Designing a nanobody against a cysteine-rich CPCC domain protein

The target is a bacterial cysteine-rich CPCC domain-containing protein, possibly just one domain of it. The binding site spans a helical stretch and nearby loops, chiefly those toward the C-terminus.

Target sequence: MKYTCPCCGYKTLEEEPPGTFDICSICFWEDDNVQFDDPDYEGGANEESLRQYQKAFLMRHVNQKLPDNNERDPNWIPLFEK

Starting nanobody sequence: EVQLVESGGGLVQPGGSLRLSCTASGMDFWIIFMGWYRQAPGNQRELAATISLDGSTDYADSVKGRFTISRDKNTVYLQMNSLKPEDTAVYYCHLNALDRGLRAYEYWGQGTQVTVSS

Modelled complex:
Amino acid sequence: MKYTCPCCGYKTLEEEPPGTFDICSICFWEDDNVQFDDPDYEGGANEESLRQYQKAFLMRHVNQKLPDNNERDPNWIPLFEK
Amino acid sequence: EVQLVESGGGLVQPGGSLRLSCTASGMDFWIIFMGWYRQAPGNQRELAATISLDGSTDYADSVKGRFTISRDKNTVYLQMNSLKPEDTAVYYCHLNALDRGLRAYEYWGQGTQVTVSS
């Protein structure tokens, strides 16, 4: 049973976020509850904020293939769409 | 279906200004890059300017300092100042997008003519 990464929407986390400190195997976001609660907070477990990291992931992905073998959460949406 | 609606082209004298706009509609996807390419007669289509999801911009050397790209949601603008005859081209709106399944798409506008002539 895997849980949705807040950054990329893939179900990669072993425990339910936020605050697990699990690292997503697809986008490498570390689940820091401070950065989850404040998506613009820089310098937590990740140098970039959640919002920044998410945009970087999407920009990278439009130019690169990612693995098809991981399940994605159909309800996940990026922060800029909210 | 996806539609790109371009406007703002026309005829202008050297030194003049034009503002192009392009609005994307009918989309079930996230726009990651938007921009403008241009093609003069007899030439290959070339990048003029792009703006990324994070707001960063990239310009062709030939237009730096004269053109400014900006974005508001699904609309991209190109402010063209100090226009020169060599800017005469068809300007194509261009975007790269991801759908909700993270599949990548590329869309082009139909083009708008910009003519810089005395």
């Amino acid at each position: 049973m895997k849980y949705t990464c807040p950054c990329c929407g893939y179900k990669t986390l072993e425990e339910e976020p936020p605050g697990t400190f699990d690292i997503c195997s697809i986008c490498f976001w570390e689940d820091d509850n401070v950065q989850f609660d404040d998506p613009d907070y820089e310098g937590g477990a990740n140098e970039e904020s959640l919002r920044q990291y998410q945009k970087a992931f999407l920009m990278r992905h439009v130019n690169q293939k990612l693995p098809d073998n991981n399940e994605r959460d159909p309800n996940w949406i990026p922060l800029f769409e909210k | 279906e996806v539609q790109l609606v371009e406007s703002g082209g026309g005829l202008v004298q050297p030194g003049g200004s034009l503002r192009l706009s392009c609005t994307a509609s009918g989309m079930d996807f996230w726009i990651i890059f938007m921009g403008w390419y241009r093609q003069a007669p007899g030439n290959q289509r070339e990048l003029a300017a792009t703006i990324s999801l994070d707001g960063s911009t990239d310009y062709a050397d030939s237009v730096k300092g004269r053109f400014t790209i900006s974005r508001d949601k699904n609309t991209v603008y190109l402010q063209m100042n100090s226009l020169k005859p060599e800017d005469t081209a068809v300007y194509y709106c261009h975007l790269n997008a991801l759908d909700r399944g993270l599949r990548a798409y590329e869309y082009w506008g139909q083009g708008t003519q910009v003519t810089v002539s005395s």

Residues are numbered sequentially along each chain, not by an antibody scheme. All structures and effects here come from computation, and none is measured in the laboratory. Mutations are always in the nanobody, and each variant is compared with the parent, the best design up to that point.

What does Leu53→Met + Asp54→Ser + Leu102→Arg do? In CDR2, Leu53 packs on the target's Lys55, Leu58, Met59 and Phe80, and Asp54 on Met59. In CDR3, Leu102 lies against the target's Tyr10, Phe57, His61 and Arg72.

Result: The variant underperforms badly in silico, with no reliable binding pose. An arginine may be unwelcome among aromatic rings and beside the target's Arg72, though any of the mutations could be responsible.

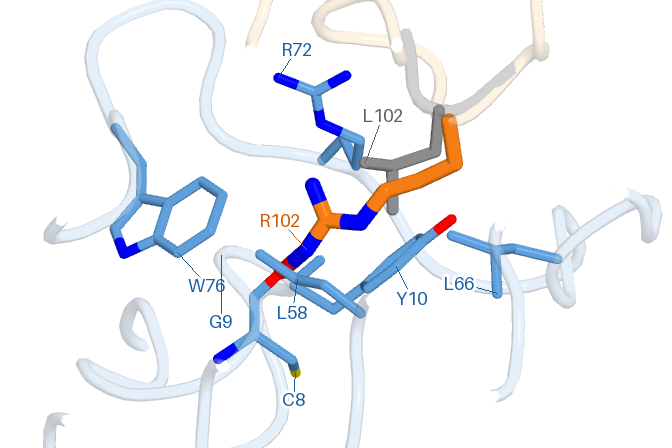
Leu102→Arg near the target's Tyr10, Arg72 and Trp76, with the old side chain gray, the new one orange and target residues blue. Only one of the repeated predictions is pictured each time, with dashes for its possible hydrogen bonds; a bond that most other predictions lack is treated as absent in the text.

In CDR3, Ala97 only grazes the target's Val62. How does Ala97→Val compare?

Result: Predicted affinity is essentially unchanged, and the parent stays. Valine also just brushes Val62, so its extra bulk apparently finds little to pack against.

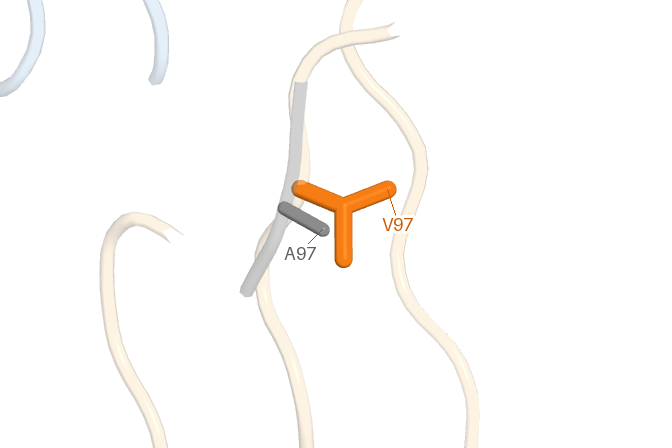
Ala97→Val, with no target residue near enough to draw.

What about Trp30→Tyr + Asp54→Trp + Ala97→Leu? Trp30, in CDR1, rests on the target's Trp76, Pro78, Phe80 and Glu81 and hydrogen-bonds to Glu81. Asp54 touches the target's Met59, and Ala97 skims its Val62.

Result: Predicted affinity is far lower, and no dependable complex emerges. Tyrosine may cover the target's loop less well than tryptophan, or the bulk added at 54 and 97 may not fit.

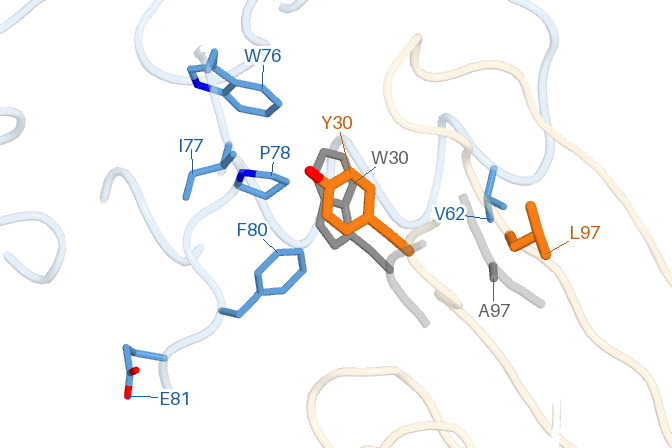
Trp30→Tyr and Ala97→Leu, with the target's Val62, Trp76, Pro78, Phe80 and Glu81.

How does CDR2 respond to Ser52→Glu + Leu53→Val + Ser56→Asp? Ser52 touches the target's Met59, Leu53 spans its Lys55, Leu58, Met59 and Phe80, and Ser56 has no lasting contact.

Result: This variant outperforms the parent in silico and replaces it. Glu52, Asp56 and the existing Asp54 all form salt bridges with the target's Lys55, while Val53 keeps only Phe80. Surrounding the lysine with negative charge probably outweighs the lost packing.

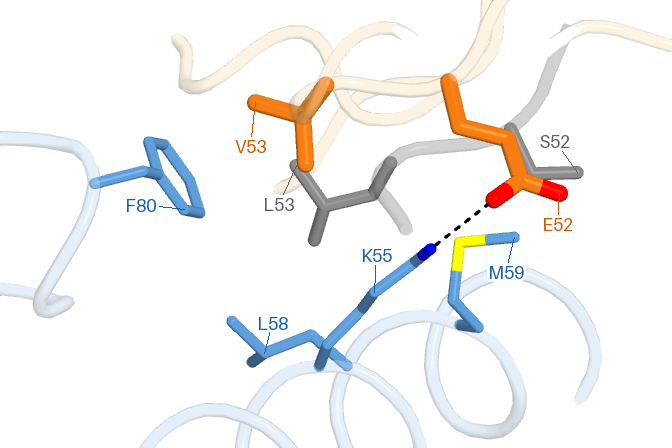
Leu53→Val and Ser52→Glu beside the target's Lys55, Leu58, Met59 and Phe80.

Ala97 and Gly101 sit just within reach of the target's Val62 and Arg72, respectively. What follows from Ala97→Thr + Gly101→Pro?

Result: Predicted affinity is much lower. Pro101 gains a backbone hydrogen bond to Arg72, Thr97 remains peripheral, and Leu102 loses the target's Phe57. These contacts do not explain so large a drop, although proline may constrain the loop unfavorably.

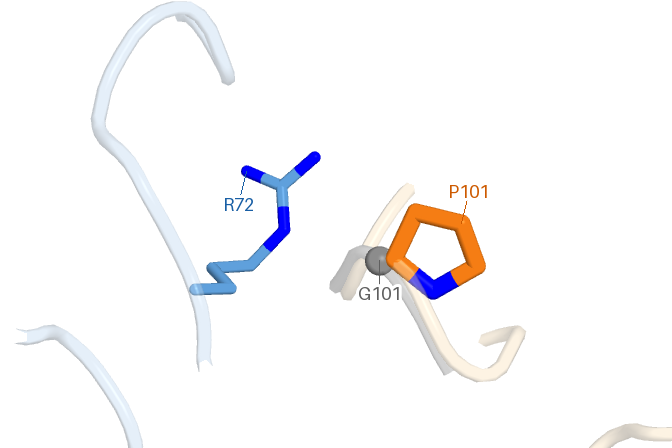
Gly101→Pro next to the target's Arg72.

What is the effect of Asp54→Glu + Ala97→Ile + Gly101→Leu? Asp54 is salt-bridged to the target's Lys55, while the other two positions make only glancing contact with Val62 and Arg72.

Result: The variant underperforms in silico. Glu54 packs on the target's Lys55 and Phe80 but loses the salt bridge, and neither Ile97 nor Leu101 gains real contact. The longer acid may place its charge less well.

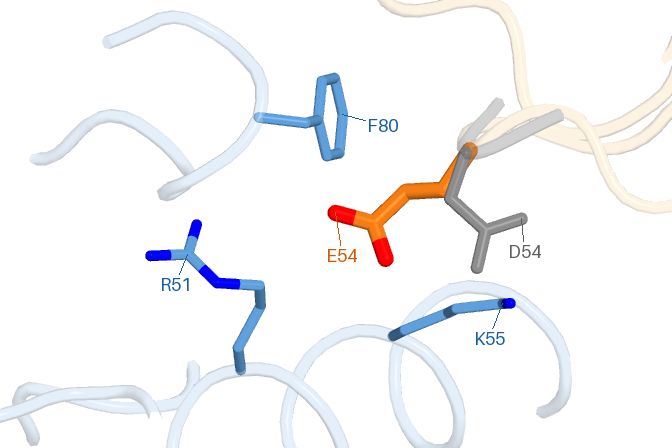
Asp54→Glu with the target's Arg51, Lys55 and Phe80.

Arg100 hydrogen-bonds to the target's Arg72 through the backbone, and Gly101 scarcely meets the same residue. How does Arg100→Asp + Gly101→Asp fare?

Result: Predicted affinity is higher, and both mutations are carried forward. Asp100 keeps the backbone bond and pairs with the target's Lys82, Asp101 pairs with Arg72, and the nanobody's Asp28 now forms a salt bridge to Lys82 too. An acidic loop likely suits these basic neighbors better.

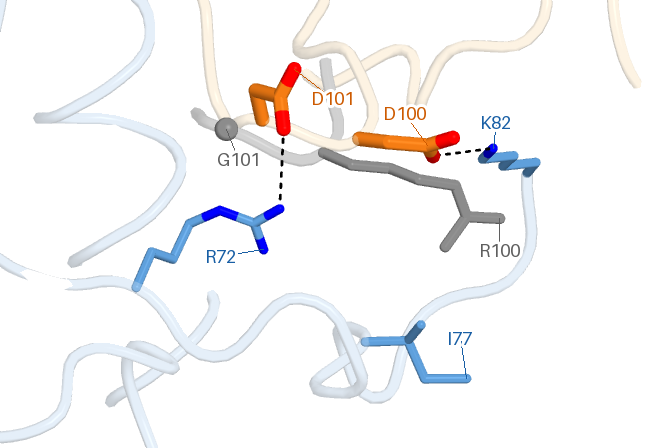
Arg100→Asp and Gly101→Asp near the target's Arg72, Ile77 and Lys82.

Does Asn96→Asp matter, at a CDR3 position that packs on the target's Val62?

Result: It outperforms in silico and gives the new parent. Asp96 still packs on Val62, and Leu102 regains the target's Phe57, which it had lost with the previous change. That contact comes and goes among variants, and no new salt bridge appears, so the cause is unclear.

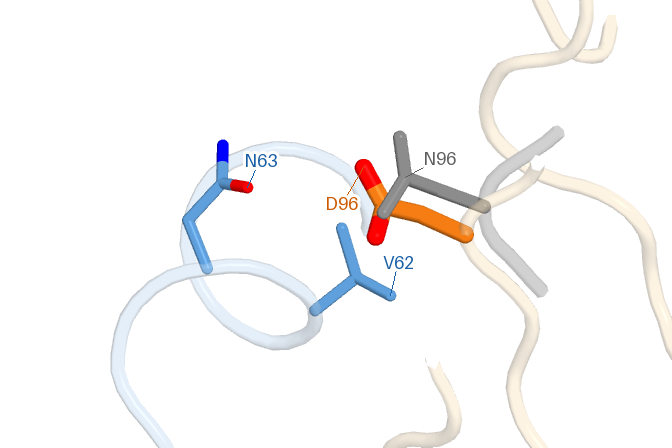
Asn96→Asp beside the target's Val62 and Asn63.

What happens with Val53→Leu + Leu98→Phe + Leu102→Lys? On the target, Val53 touches Phe80, Leu98 sits on Leu58, His61 and Val62, and Leu102 packs against Phe57, His61, Arg72 and Trp76.

Result: Predicted affinity is far lower. Leu53 still touches Phe80, but Phe98 trades His61 and Val62 for Trp76. Lys102 gives up packing on Phe57 and His61, despite a new hydrogen bond to the backbone of the target's Asp73. Asp100 and Asp101 lose their bonds to Arg72, suggesting that bulk or positive charge unsettles CDR3.

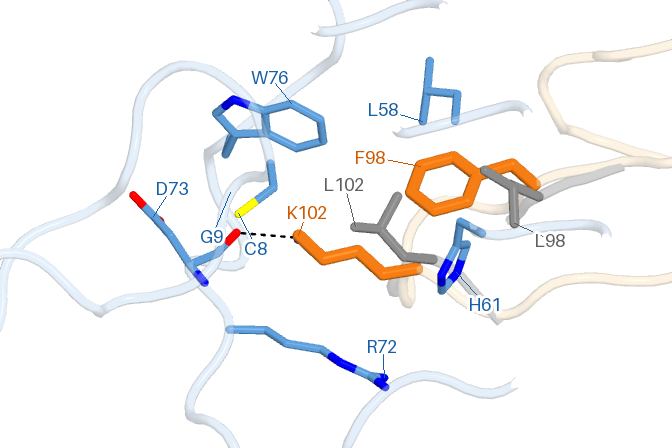
Leu102→Lys and Leu98→Phe among the target's Gly9, Leu58, His61, Arg72, Asp73 and Trp76.

Ala104, in CDR3, packs on the target's Val62. What does Ala104→Val change?

Result: On its own, this mutation underperforms in silico. Valine adds contact with the target's His61, but Phe33 loses Val62, Leu98 loses Leu58 and Leu102 loses Phe57. The branched side chain seems to hold its neighbors away from the helix.

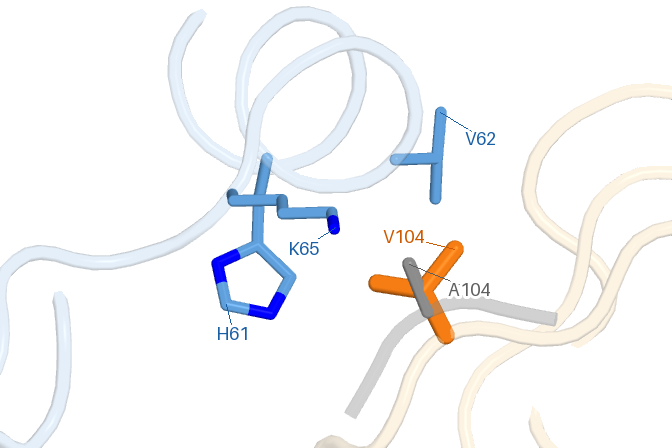
Ala104→Val against the target's His61, Val62 and Lys65.

How does Trp30→Leu + Asp54→Gln compare? Trp30 now packs on the target's Ile77, Pro78 and Lys82 and hydrogen-bonds to the Phe80 backbone. Asp54 touches Phe80 and pairs with Lys55.

Result: The variant falls far below the parent in silico, with no credible pose. Leucine lacks the broad ring and hydrogen-bond donor of tryptophan, and glutamine lacks the charge of aspartate. Either loss could be to blame.

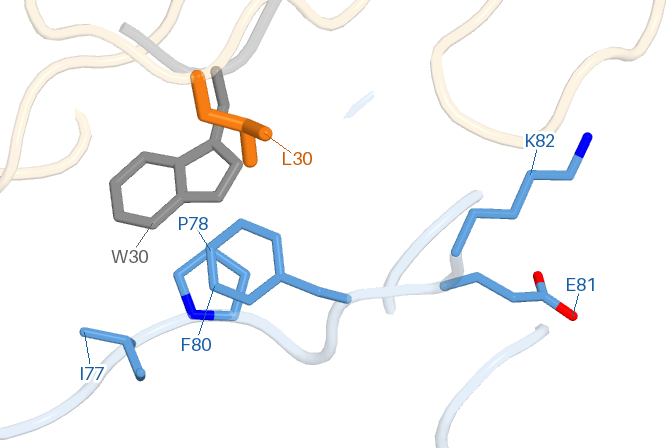
Trp30→Leu by the target's Ile77, Pro78, Phe80, Glu81 and Lys82.

What comes of Leu102→Phe + Ala104→Val? Leu102 contacts the target's Phe57, His61, Arg72 and Trp76, and Ala104 its Val62.

Result: Predicted affinity is lower. Phe102 keeps those contacts and adds the target's Tyr10, while Val104 also reaches His61 and Lys65. Phe33 and Leu98 again lose helix contacts, and the salt bridge from Asp101 to Arg72 breaks. Val104 alone already underperforms, so phenylalanine may not be at fault, but it does not rescue the variant.

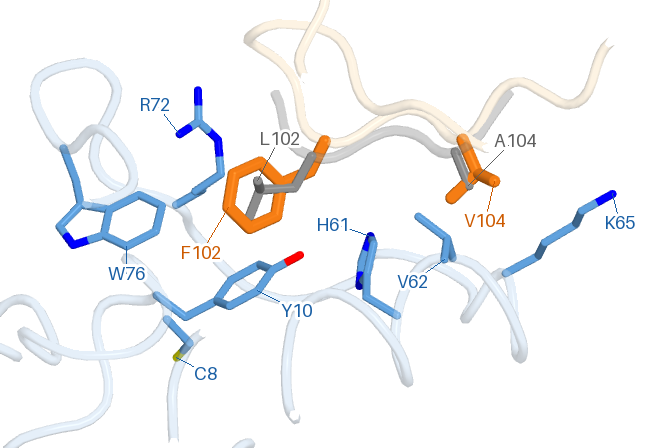
Leu102→Phe and Ala104→Val with the target's Tyr10, His61, Val62, Lys65, Arg72 and Trp76.

Val53 rests on the target's Phe80, and Leu98 on its Leu58, His61 and Val62. What does Val53→Pro + Leu98→Thr do?

Result: It underperforms by a wide margin in silico, and its placement on the target is uncertain. Threonine is probably too short and polar to replace leucine on the helix, and proline may distort CDR2.

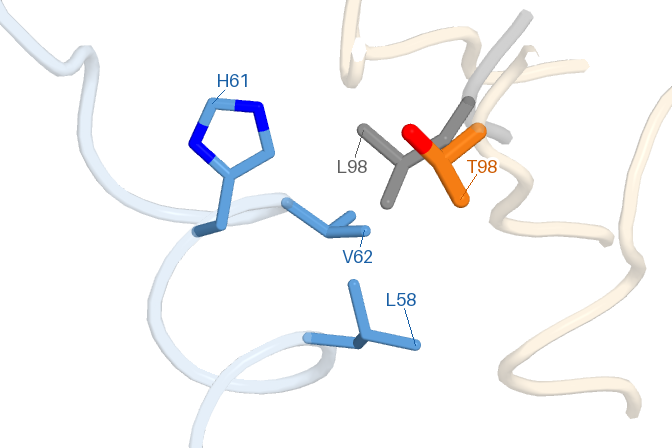
Leu98→Thr facing the target's Leu58, His61 and Val62.

What about Trp30→Asp + Phe33→Met + Asp96→Tyr? Trp30 lies along the target's Ile77, Pro78 and Lys82, Phe33 covers its Met59 and Val62, and Asp96 touches Val62.

Result: Predicted affinity is much lower, and no trustworthy pose is found. CDR1 gives up aromatic packing while position 96 exchanges a favored acid for a bulky ring, so several causes are plausible.

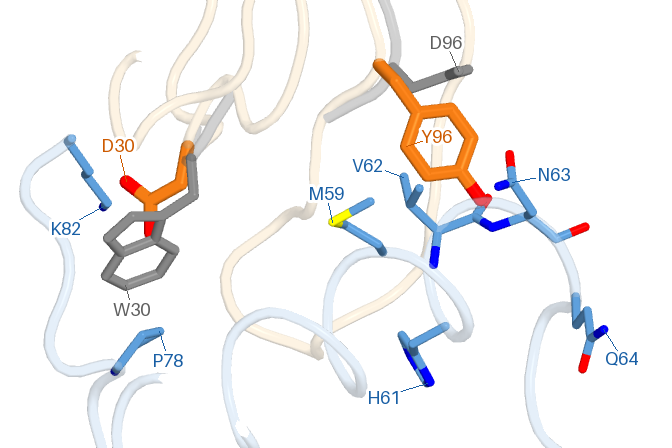
Trp30→Asp and Asp96→Tyr, overlaid on the parent's pose, with the target's Met59, His61, Val62, Asn63, Pro78 and Lys82.

Glu52 packs on the target's Lys55 and Met59 and forms a salt bridge with Lys55. What is the effect of the reversion Glu52→Ser?

Result: The variant underperforms sharply in silico. Serine keeps only Met59, and Asp56 loses its bridge to Lys55 as well. This single change shows that Glu52 matters in the model, probably by anchoring the acidic cluster.

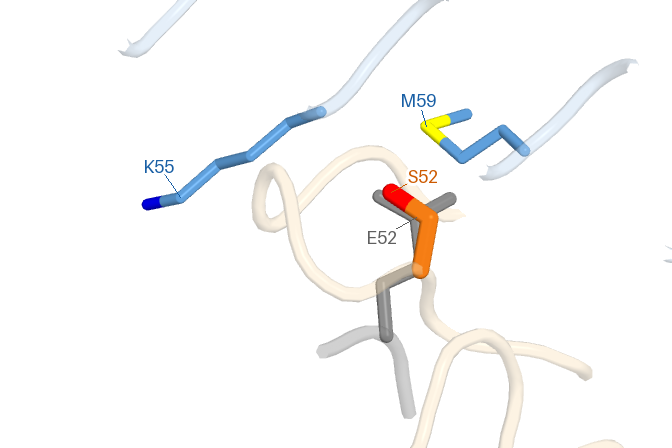
Glu52→Ser near the target's Lys55 and Met59.

How does Val53→Ile + Asp100→Arg fare? Val53 touches the target's Phe80, while Asp100 pairs with its Lys82 and makes a backbone hydrogen bond to Arg72.

Result: Predicted affinity is far lower. Ile53 keeps Phe80 and Arg100 keeps the backbone bond, but the salt bridges to Lys82 from both position 100 and Asp28 disappear. Trp30 also switches its hydrogen bond from the target's Phe80 to Glu81. Charge reversal is the likelier cause, though it is not tested alone.

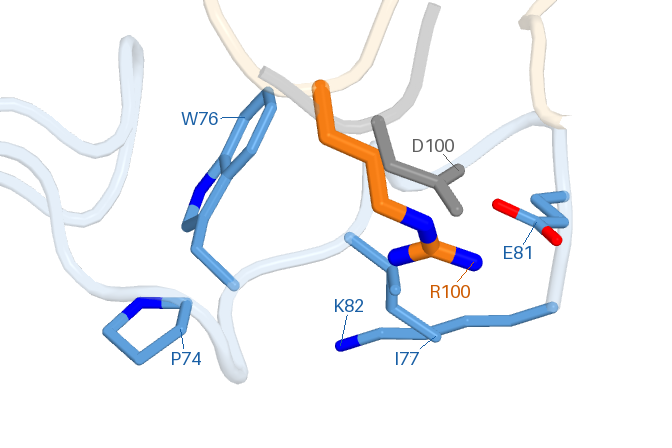
Asp100→Arg with the target's Pro74, Trp76, Ile77, Glu81 and Lys82.

The best design overall carries Ser52→Glu + Leu53→Val + Ser56→Asp + Asn96→Asp + Arg100→Asp + Gly101→Asp. Its predicted affinity is far higher than that of the starting nanobody, and its interface is modelled with confidence.

Final nanobody sequence: EVQLVESGGGLVQPGGSLRLSCTASGMDFWIIFMGWYRQAPGNQRELAATIEVDGDTDYADSVKGRFTISRDKNTVYLQMNSLKPEDTAVYYCHLDALDDDLRAYEYWGQGTQVTVSS

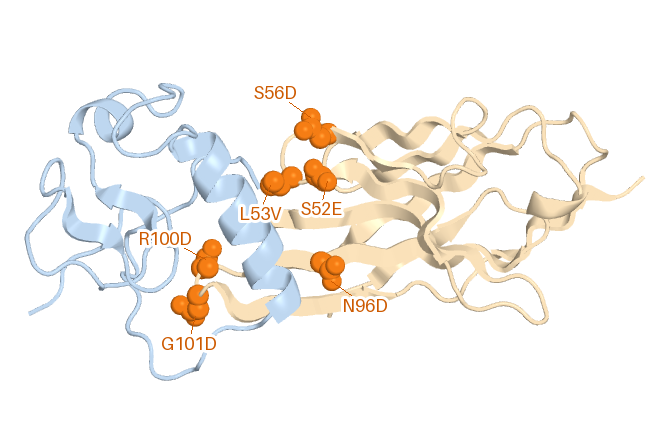
The final complex, with the target pale blue, the nanobody pale orange and the side chains that differ from the start as orange spheres.

The predictions favor a binder with a hydrophobic center bordered by acids. Glu52, Asp54 and Asp56 meet the target's Lys55, Asp28 and Asp100 meet Lys82, and Asp101 meets Arg72. Aspartate is also preferred to asparagine at 96, for reasons the contacts leave open. In the center, Ile32, Phe33 and Leu98 cover the target's helix from Leu58 to Val62, Leu102 sits among Phe57, His61 and Trp76, Val53 touches Phe80, and Trp30 lies on the C-terminal loop.

The same predictions argue against removing the acid at 52 or enlarging Ala104 to valine, each tested alone, and show no gain from extra bulk at 97. Less certainly, because these changes appear only in combinations, they disfavor positive charge at 100 or 102, proline at 53 or 101, and replacing Trp30, Asp54 or Leu98.